# Reading a minibinder interface, swap by swap

The target is a bacterial transcriptional regulator of the BadM/Rrf2 family.

Target sequence: MAVNTQFSIAVHILAGLGYRCGGNVTSSTLAHSVNTSPSFVRRILAKLSKARLVHTTTGKTGACCLARDPANITLLEVYQAVDAPKAFAIHKYNAQKPCPVSCQIKSSLEGVLHKTQQSLENSLAKITLADVISDLKRK

Starting minibinder sequence: GGDEEESEESKERRRLEREMLRLVEEQFDVQDQMAVVIKQLGVEDADVDKYLEENRVEDAGAGSKDPRVVLRRLDARLKELRRQRREVERLLQ

In silico complex, binder last:
Amino acid sequence: MAVNTQFSIAVHILAGLGYRCGGNVTSSTLAHSVNTSPSFVRRILAKLSKARLVHTTTGKTGACCLARDPANITLLEVYQAVDAPKAFAIHKYNAQKPCPVSCQIKSSLEGVLHKTQQSLENSLAKITLADVISDLKRK
Amino acid sequence: GGDEEESEESKERRRLEREMLRLVEEQFDVQDQMAVVIKQLGVEDADVDKYLEENRVEDAGAGSKDPRVVLRRLDARLKELRRQRREVERLLQ
């Protein structure tokens, strides 16, 4: 299966909205920037709107804008908004008794993967959309 | 650990959330189409309501390609989508 890229595309969309400093941007314009289908971008925008990271305006033509200052949007919020999958999943095959590893490994891995996932989420919580936009502007 | 079976209320909430996502997605699509049509007509976004009031056309059927008829239908659809979103939001409270 393809790698889930919704998080990176969501960050691209939000950076595009923040980069233009208050310009109204259509979903079609964002789709051209990402170089993907407008329908896929609209699906992601709907998730971002549900998470209150973007507003649809009252205009007729699909203008949208950031709902909050980029400095107040963390990448963790974006990760959560698109329901990104956990970095790793535990296999679901039944344990093979009486093998002690087979019987116990999933419990041990749950602890390891939970801690690892927390580290990933903590890292994302320290990075703002403003940091991303600032990096883009340093060219 | 949520090991409990999902309630009927929880299932209905998820159905409403999926419907909201669909409605928002469709709203963006309609708005993209409106952008095309207003460019064809030379109308500014802010002037669409005034334009429609001043340029009333009869309903020419669903197949009309007249941009004035198309704009009127898109505007009506946009208004209905916004109404439906408000109702779904009310039910999610």
């Amino acid at each position: 299966m393809a790698v889930n890229t919704q998080f990176s595309i969501a960050v691209h969309i939000l950076a595009g909205l923040g980069y233009r400093c208050g310009g109204n941007v259509t979903s079609s314009t964002l789709a051209h920037s990402v170089n993907t289908s407008p329908s896929f971008v609209r699906r992601i925008l709907a998730k971002l709107s549900k998470a209150r990271l973007v507003h649809t305006t009252t205009g007729k033509t699909g203008a949208c804008c950031l709902a909050r200052d980029p400095a107040n949007i963390t990448l963790l919020e974006v990760y959560q908004a698109v329901d990104a999958p956990k970095a790793f999943a535990i296999h679901k095959y039944n344990a093979q008794k009486p093998c002690p590893v087979s019987c116990q490994i999933k419990s041990s891995l749950e602890g390891v993967l939970h801690k690892t996932q927390q580290s990933l989420e903590n890292s994302l919580a320290k990075i703002t959309l403003a940091d991303v936009i600032s990096d883009l502007k340093r060219k | 650990g949520g090991d409990e079976e999902e309630s009927e209320e929880s299932k209905e909430r998820r159905r409403l959330e999926r419907e909201m996502l669909r409605l928002v997605e469709e709203q963006f699509d309609v708005q993209d189409q409106m952008a095309v049509v207003i460019k064809q007509l030379g109308v500014e976004d802010a002037d669409v309501d005034k334009y429609l009031e001043e340029n009333r056309v009869e309903d020419a059927g669903a197949g009309s390609k007249d941009p004035r008829v198309v704009l009127r239908r898109l505007d009506a659809r946009l208004k209905e989508l916004r109404r439906q979103r408000r109702e779904v939001e009310r039910l999610l409270q």

Every structure and every verdict on binding here comes from prediction rather than measurement.

## Q27->M

Is it correct to say that the Q27->M mutant outperforms the starting design?

Result: No, predicted binding is on par. Binder Q27, in helix 1, only grazes target T56, and methionine finds no lasting contact, so little seems to be at stake. The starting design remains the parent, the best so far and the base for the next mutant.

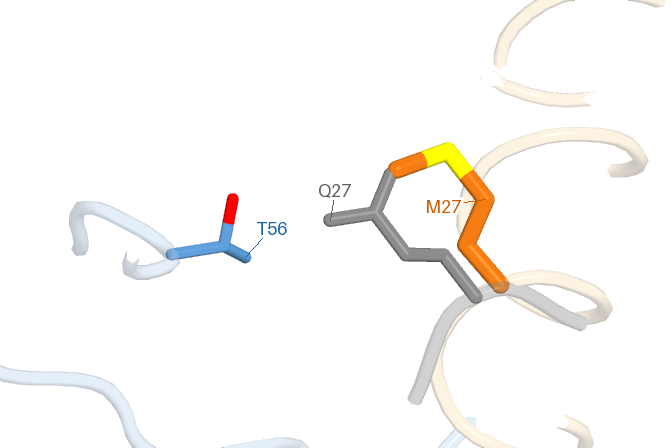
Q27->M beside target T56, with the old side chain gray, the new one orange and target residues blue. Throughout, dashed lines are the polar contacts of just the one model drawn; the text counts only contacts that most of the models share.

## F28->W

Does the binder hold the target better with F28->W?

Result: No, it is predicted to bind worse. Binder F28, in helix 1, rests against target R42, L45, T56 and C64. Tryptophan may be too bulky for that space, but the mutant cannot be placed reliably, so its contacts are unknown.

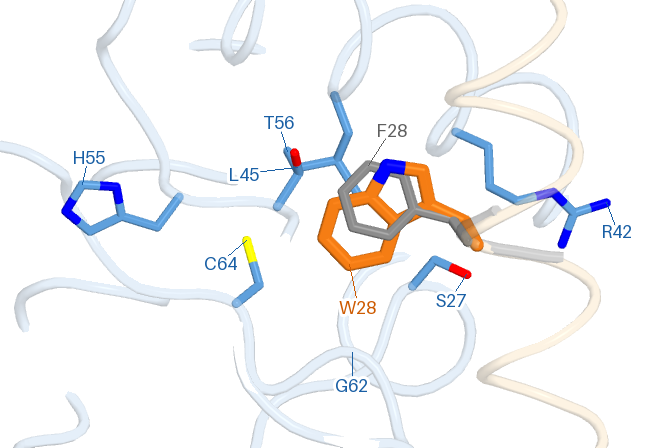
F28->W among target R42, L45, T56 and C64.

## S10->A and F28->L

Would S10->A with F28->L disrupt binding?

Result: No, the pair greatly enhances predicted binding and gives us a new parent. Binder position 10 has no stable target contact either way. L28 keeps target R42, L45 and T56 while releasing C64, and nearby binder D32 gains a hydrogen bond to target S28. A smaller hydrophobic side chain may let helix 1 seat better, although this mutant does not separate the swaps.

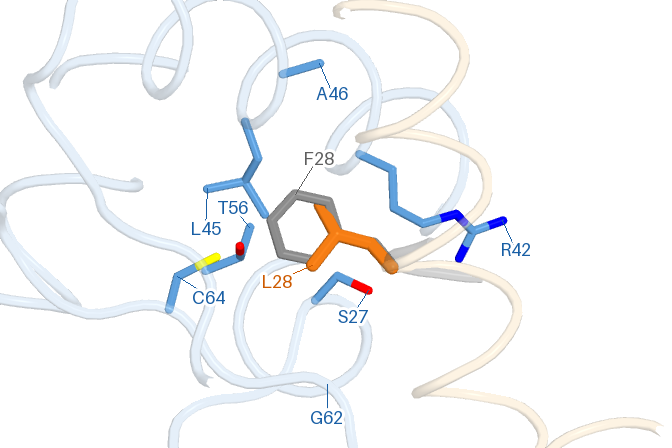
F28->L with target R42, L45, T56 and C64.

## L21->I

Can the L21->I mutant out-bind the parent?

Result: No, the prediction is a tie. Either isomer lies against target A46, K47 and K50 from helix 1, suggesting that this patch tolerates a change in branching. The parent keeps L21.

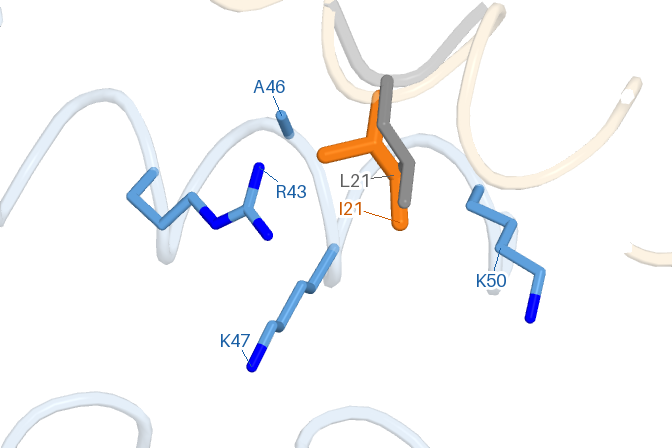
L21->I facing target A46, K47 and K50.

## Q31->K

Which label fits Q31->K: beneficial, detrimental or neutral?

Result: Beneficial for predicted binding, and K31 is carried forward. Binder Q31, in helix 1, hydrogen-bonds to the target loop backbone at G59, T61 and G62. Lysine bonds to the backbone of T57 and G62 and to the T57 side chain, while still lying along target K60 and T61. Its long reach and positive tip probably suit the oxygen atoms of this loop.

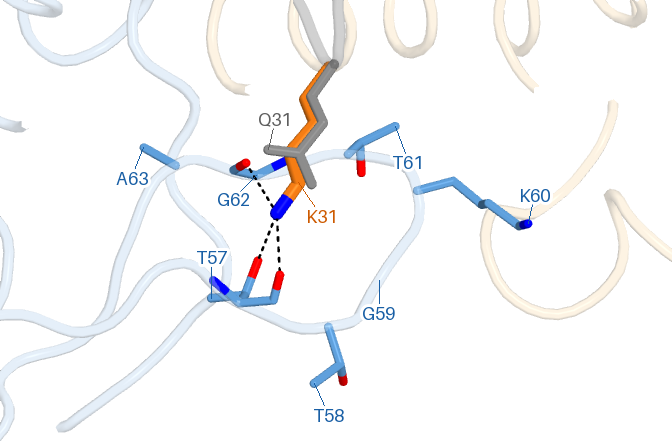
Q31->K at the target loop from T57 to A63.

## M20->F, R85->H and Q93->F

Is it correct that a mutant with M20->F, R85->H and Q93->F outperforms the parent?

Result: Yes, it is predicted to bind better, and all three swaps join the parent. Binder M20 and Q93 have no settled partners. Now F20, in helix 1, meets target S49 and K50, while F93, at the chain's end, meets target K50 and R52. In helix 3, H85 only brushes target T56, to which R85 makes a hydrogen bond. The rings plausibly help by covering the hydrocarbon stems of lysine and arginine, but no swap can be credited alone.

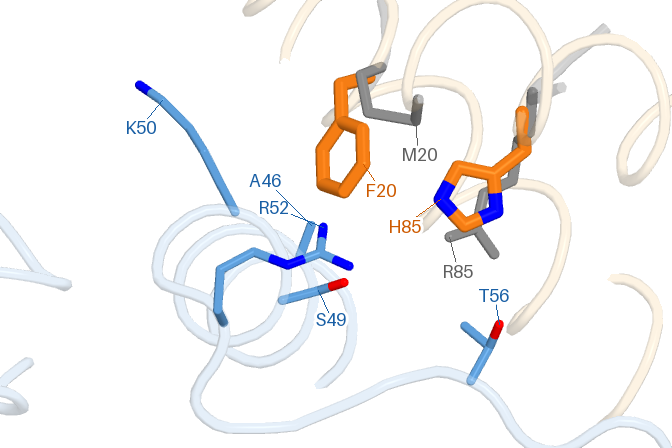
M20->F and R85->H with target S49, K50, R52 and T56.

## L78->V

Does binding improve with L78->V?

Result: No, computed binding is worse. Binder L78 reaches from helix 3 to target K60, and the shorter valine loses that contact. Binder K31 also loses its bond to the target T57 backbone. Leucine's length appears useful for enclosing the target lysine, and L78 stays.

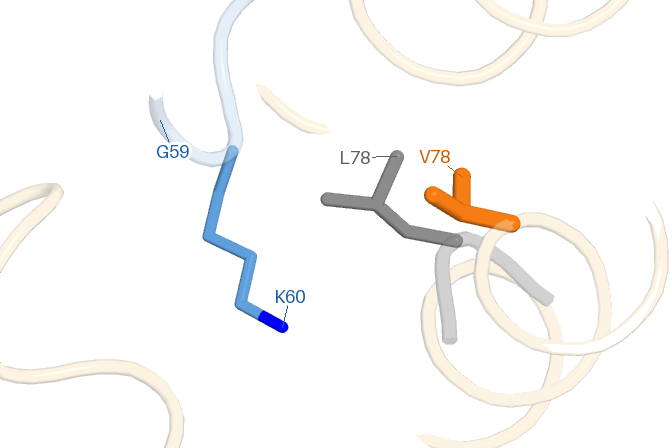
L78->V near target G59 and K60.

## K79->F and R82->K

Would K79->F with R82->K disrupt binding?

Result: No, modelled binding looks undisturbed. In helix 3, F79 removes a positive charge near target K60 but makes no lasting contact. K82 keeps the arginine's hydrogen bonds to the target backbone at T58 and G59, losing the one at T57. A gain and a loss may cancel, or both may be minor. The parent is unchanged.

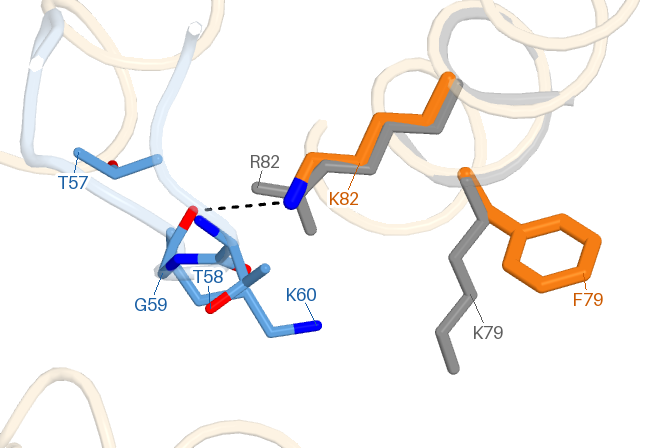
R82->K and K79->F beside target T57, T58, G59 and K60.

## K31->Q, M34->S and R82->S

Can a mutant carrying K31->Q, M34->S and R82->S out-bind the parent?

Result: No, it is predicted to fall short. Binder Q31 lacks the lysine's bond to the target T57 side chain, S34 scarcely reaches target K60 where methionine rests, and S82 gives up the backbone bonds to target T57, T58 and G59. We have already seen glutamine trail lysine at position 31, and the short serines may add to the cost.

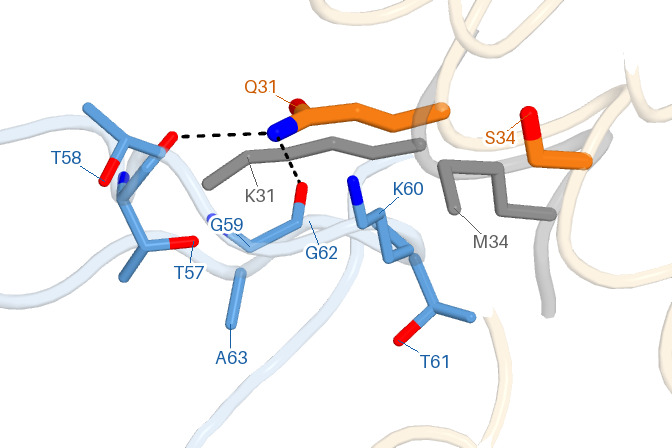
K31->Q and M34->S along the target loop from T57 to A63.

## D29->A and I38->G

Is the pair D29->A and I38->G beneficial, detrimental or neutral?

Result: Detrimental to predicted binding. Binder A29 still touches target R42 but cannot form the aspartate's salt bridge, and G38 loses the isoleucine's contact with target T61. Either loss could matter, and glycine may also loosen helix 1.

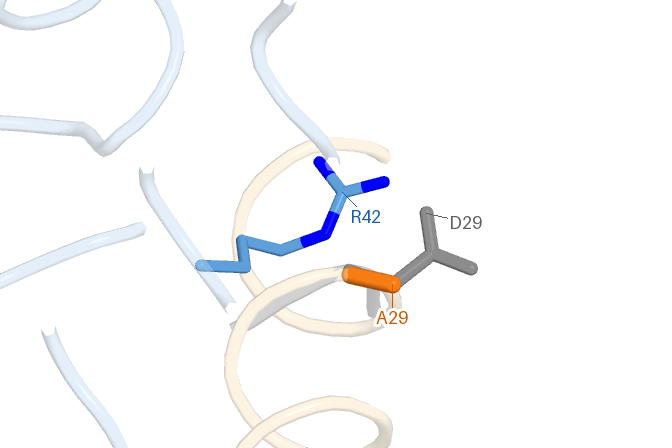
D29->A opposite target R42.

## K31->D

Is it fair to say that the K31->D mutant outperforms the parent?

Result: No, it is predicted to underperform by a wide margin. Binder D31 touches target T61 and G62 but makes none of the lysine's hydrogen bonds. A short, negative side chain is probably a poor partner for backbone carbonyls. That fits the order at this position: positive lysine first, then glutamine, a neutral donor, then aspartate.

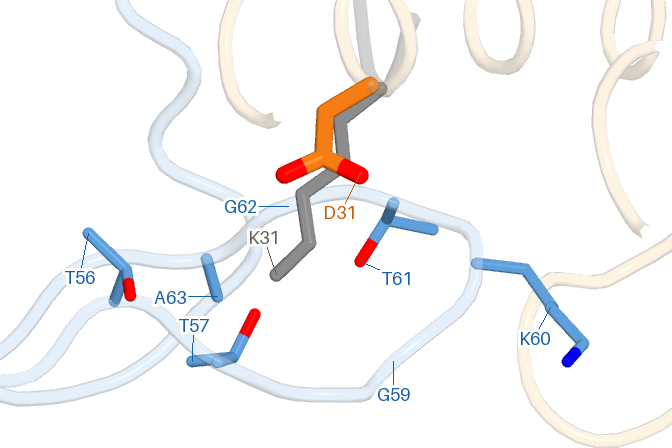
K31->D amid target T57, K60, T61 and G62.

## F20->Y

Does the binder grip the target better with F20->Y?

Result: No, expected binding is about the same. Tyrosine preserves the ring's contact with target S49 and K50 and adds hydrogen bonds to the S49 backbone and side chain. These may merely repay the cost of taking the hydroxyl out of water. The parent keeps F20.

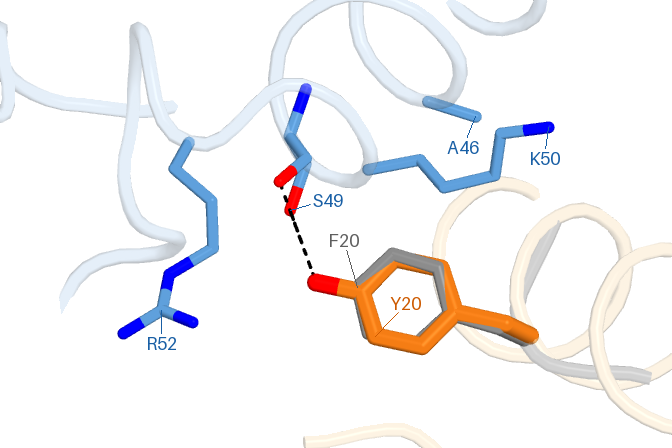
F20->Y next to target S49 and K50.

## M34->Y, R82->Q and F93->Q

Would M34->Y, R82->Q and F93->Q together disrupt binding?

Result: Yes, predicted binding weakens. Binder Y34 retains target K60 and adds T61. However, Q82 only skims the target T57 to G59 stretch that arginine bonds to, and Q93 lets go of target K50 and R52. Binder D45 also loses its hold on target G59 and K60. These losses probably outweigh anything the tyrosine offers.

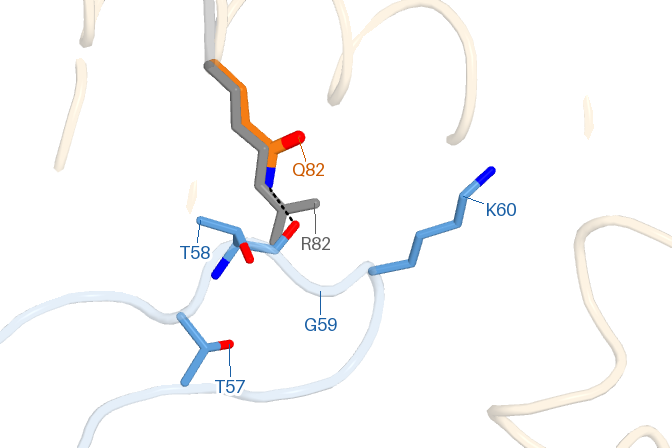
R82->Q by target T57, T58, G59 and K60.

## L21->Y and D32->F

Can the mutant with L21->Y and D32->F out-bind the parent?

Result: No, it falls far short in the prediction. Binder Y21 meets target A46, K47 and K50, just as leucine does. In the same helix, D32 hydrogen-bonds to target S27 and S28 and pairs with R42, whereas F32 simply leans on S28. Losing that polar network is the likelier cause, though the tyrosine's bulk may contribute.

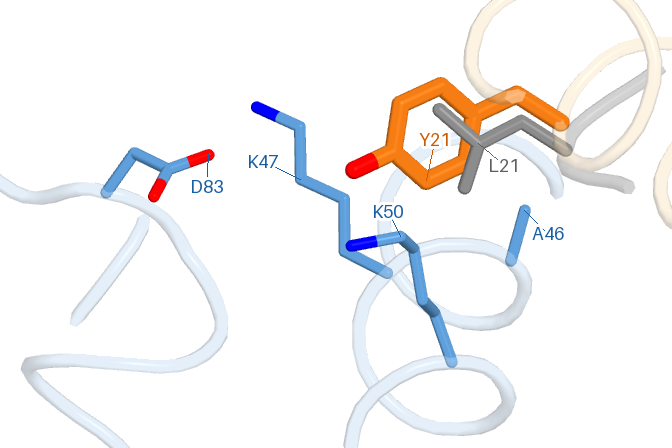
L21->Y with target A46, K47 and K50.

## E25->L and D45->Q

How should we label E25->L with D45->Q: beneficial, detrimental or neutral?

Result: Strongly detrimental to computed binding. In the parent, E25 in helix 1 lies against target R43, and D45 in helix 2 hydrogen-bonds to the backbone of target K60 and T61 and to the T61 side chain. The mutant has no trustworthy bound arrangement, so we can only suspect that disturbing those bonds is costly.

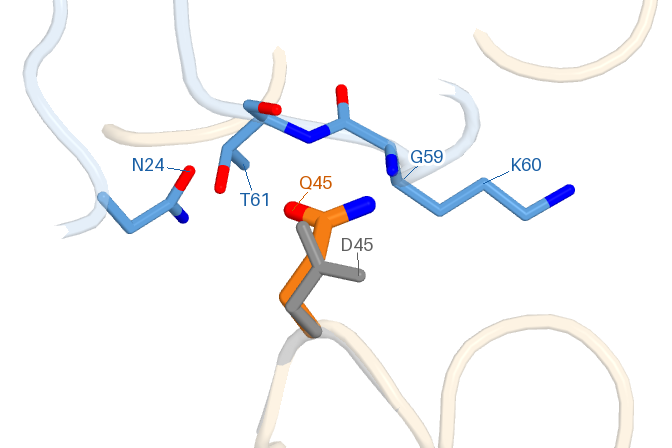
D45->Q, laid onto the parent's pose, near target N24, G59, K60 and T61.

## L28->F and A35->G

Is it correct that the mutant with L28->F and A35->G outperforms the parent?

Result: No, its predicted binding is far worse. Binder F28 touches target R42, L45 and C64 as leucine does, with T56 in place of A63. G35 hardly reaches target T61, where alanine sits snugly. These modest shifts do not explain so large a drop. It does agree with the earlier hint that position 28 prefers less bulk, and glycine may destabilize helix 1.

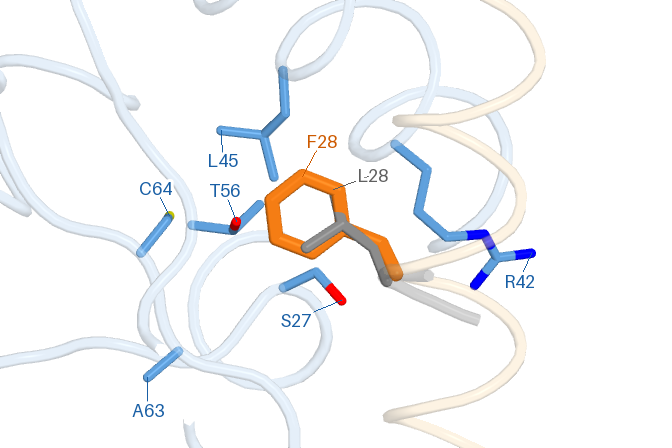
L28->F among target R42, L45, T56, A63 and C64.

## M34->I

Is the target bound better with M34->I?

Result: No, about the same by prediction. Isoleucine maintains the methionine's contact with target K60 and also touches T61. Either hydrophobic side chain seems adequate at this spot in helix 1, and M34 stays.

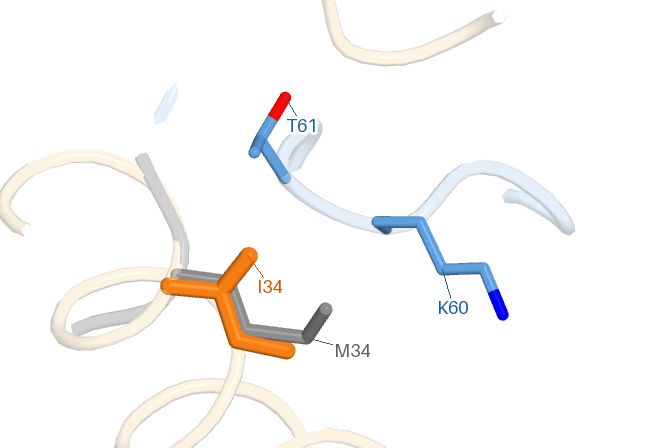
M34->I against target K60 and T61.

## E17->P, D29->E and V48->A

Would E17->P, D29->E and V48->A disrupt binding?

Result: Yes, modelled binding is severely disrupted. Binder P17 loses the salt bridge to target K50, and proline may distort helix 1. E29 keeps its charge yet no longer forms a salt bridge with target R42, which suggests that length matters too. A48, in helix 2, still touches target K60. We cannot divide the blame among them.

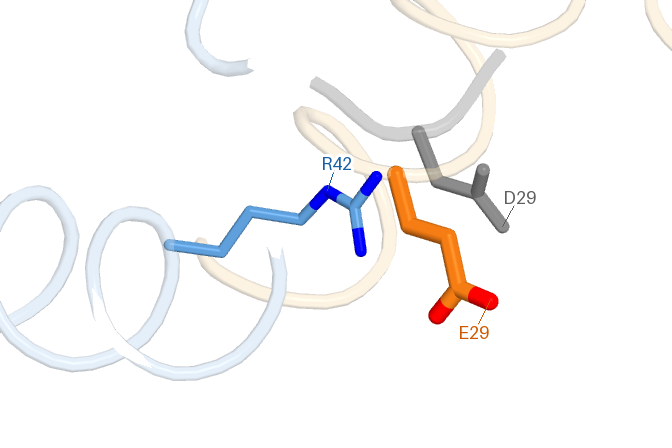
D29->E facing target R42.

## The resulting design

The best design carries S10->A, M20->F, F28->L, Q31->K, R85->H and Q93->F, and is predicted to bind far better than the start.

Final sequence: GGDEEESEEAKERRRLEREFLRLVEEQLDVKDQMAVVIKQLGVEDADVDKYLEENRVEDAGAGSKDPRVVLRRLDARLKELRRQHREVERLLF

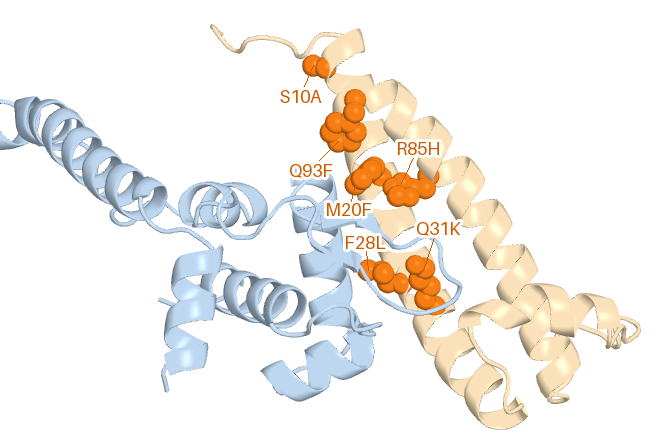
The whole final complex, with the target pale blue, the binder pale orange and side chains that differ from the start as orange spheres.

## What does this target want from a binder?

Against the target helix bearing R42 to K50, the predictions favor hydrophobic side chains of fitting size: leucine rather than an aromatic at binder position 28, and leucine or isoleucine at 21. The favored design also sets rings at 20 and 93 around target K50. Its acids E17, D29 and D32 pair with target K50 or R42, although the evidence for these rings and acids comes from combined swaps.

At the target loop from T57 to G62, the predictions favor long, positive hydrogen-bond donors: lysine at binder position 31 and arginine, or perhaps lysine, at 82. Binder D45 also bonds to this loop, while M34, V48 and L78 surround target K60, and binder D49 and D75 meet its charge.

The predictions argue against an acid at binder position 31, extra bulk at 28 and a shorter side chain at 78. With less certainty about each swap, they also discourage replacing the aspartates at 29, 32 and 45, or putting glycine or proline into helix 1.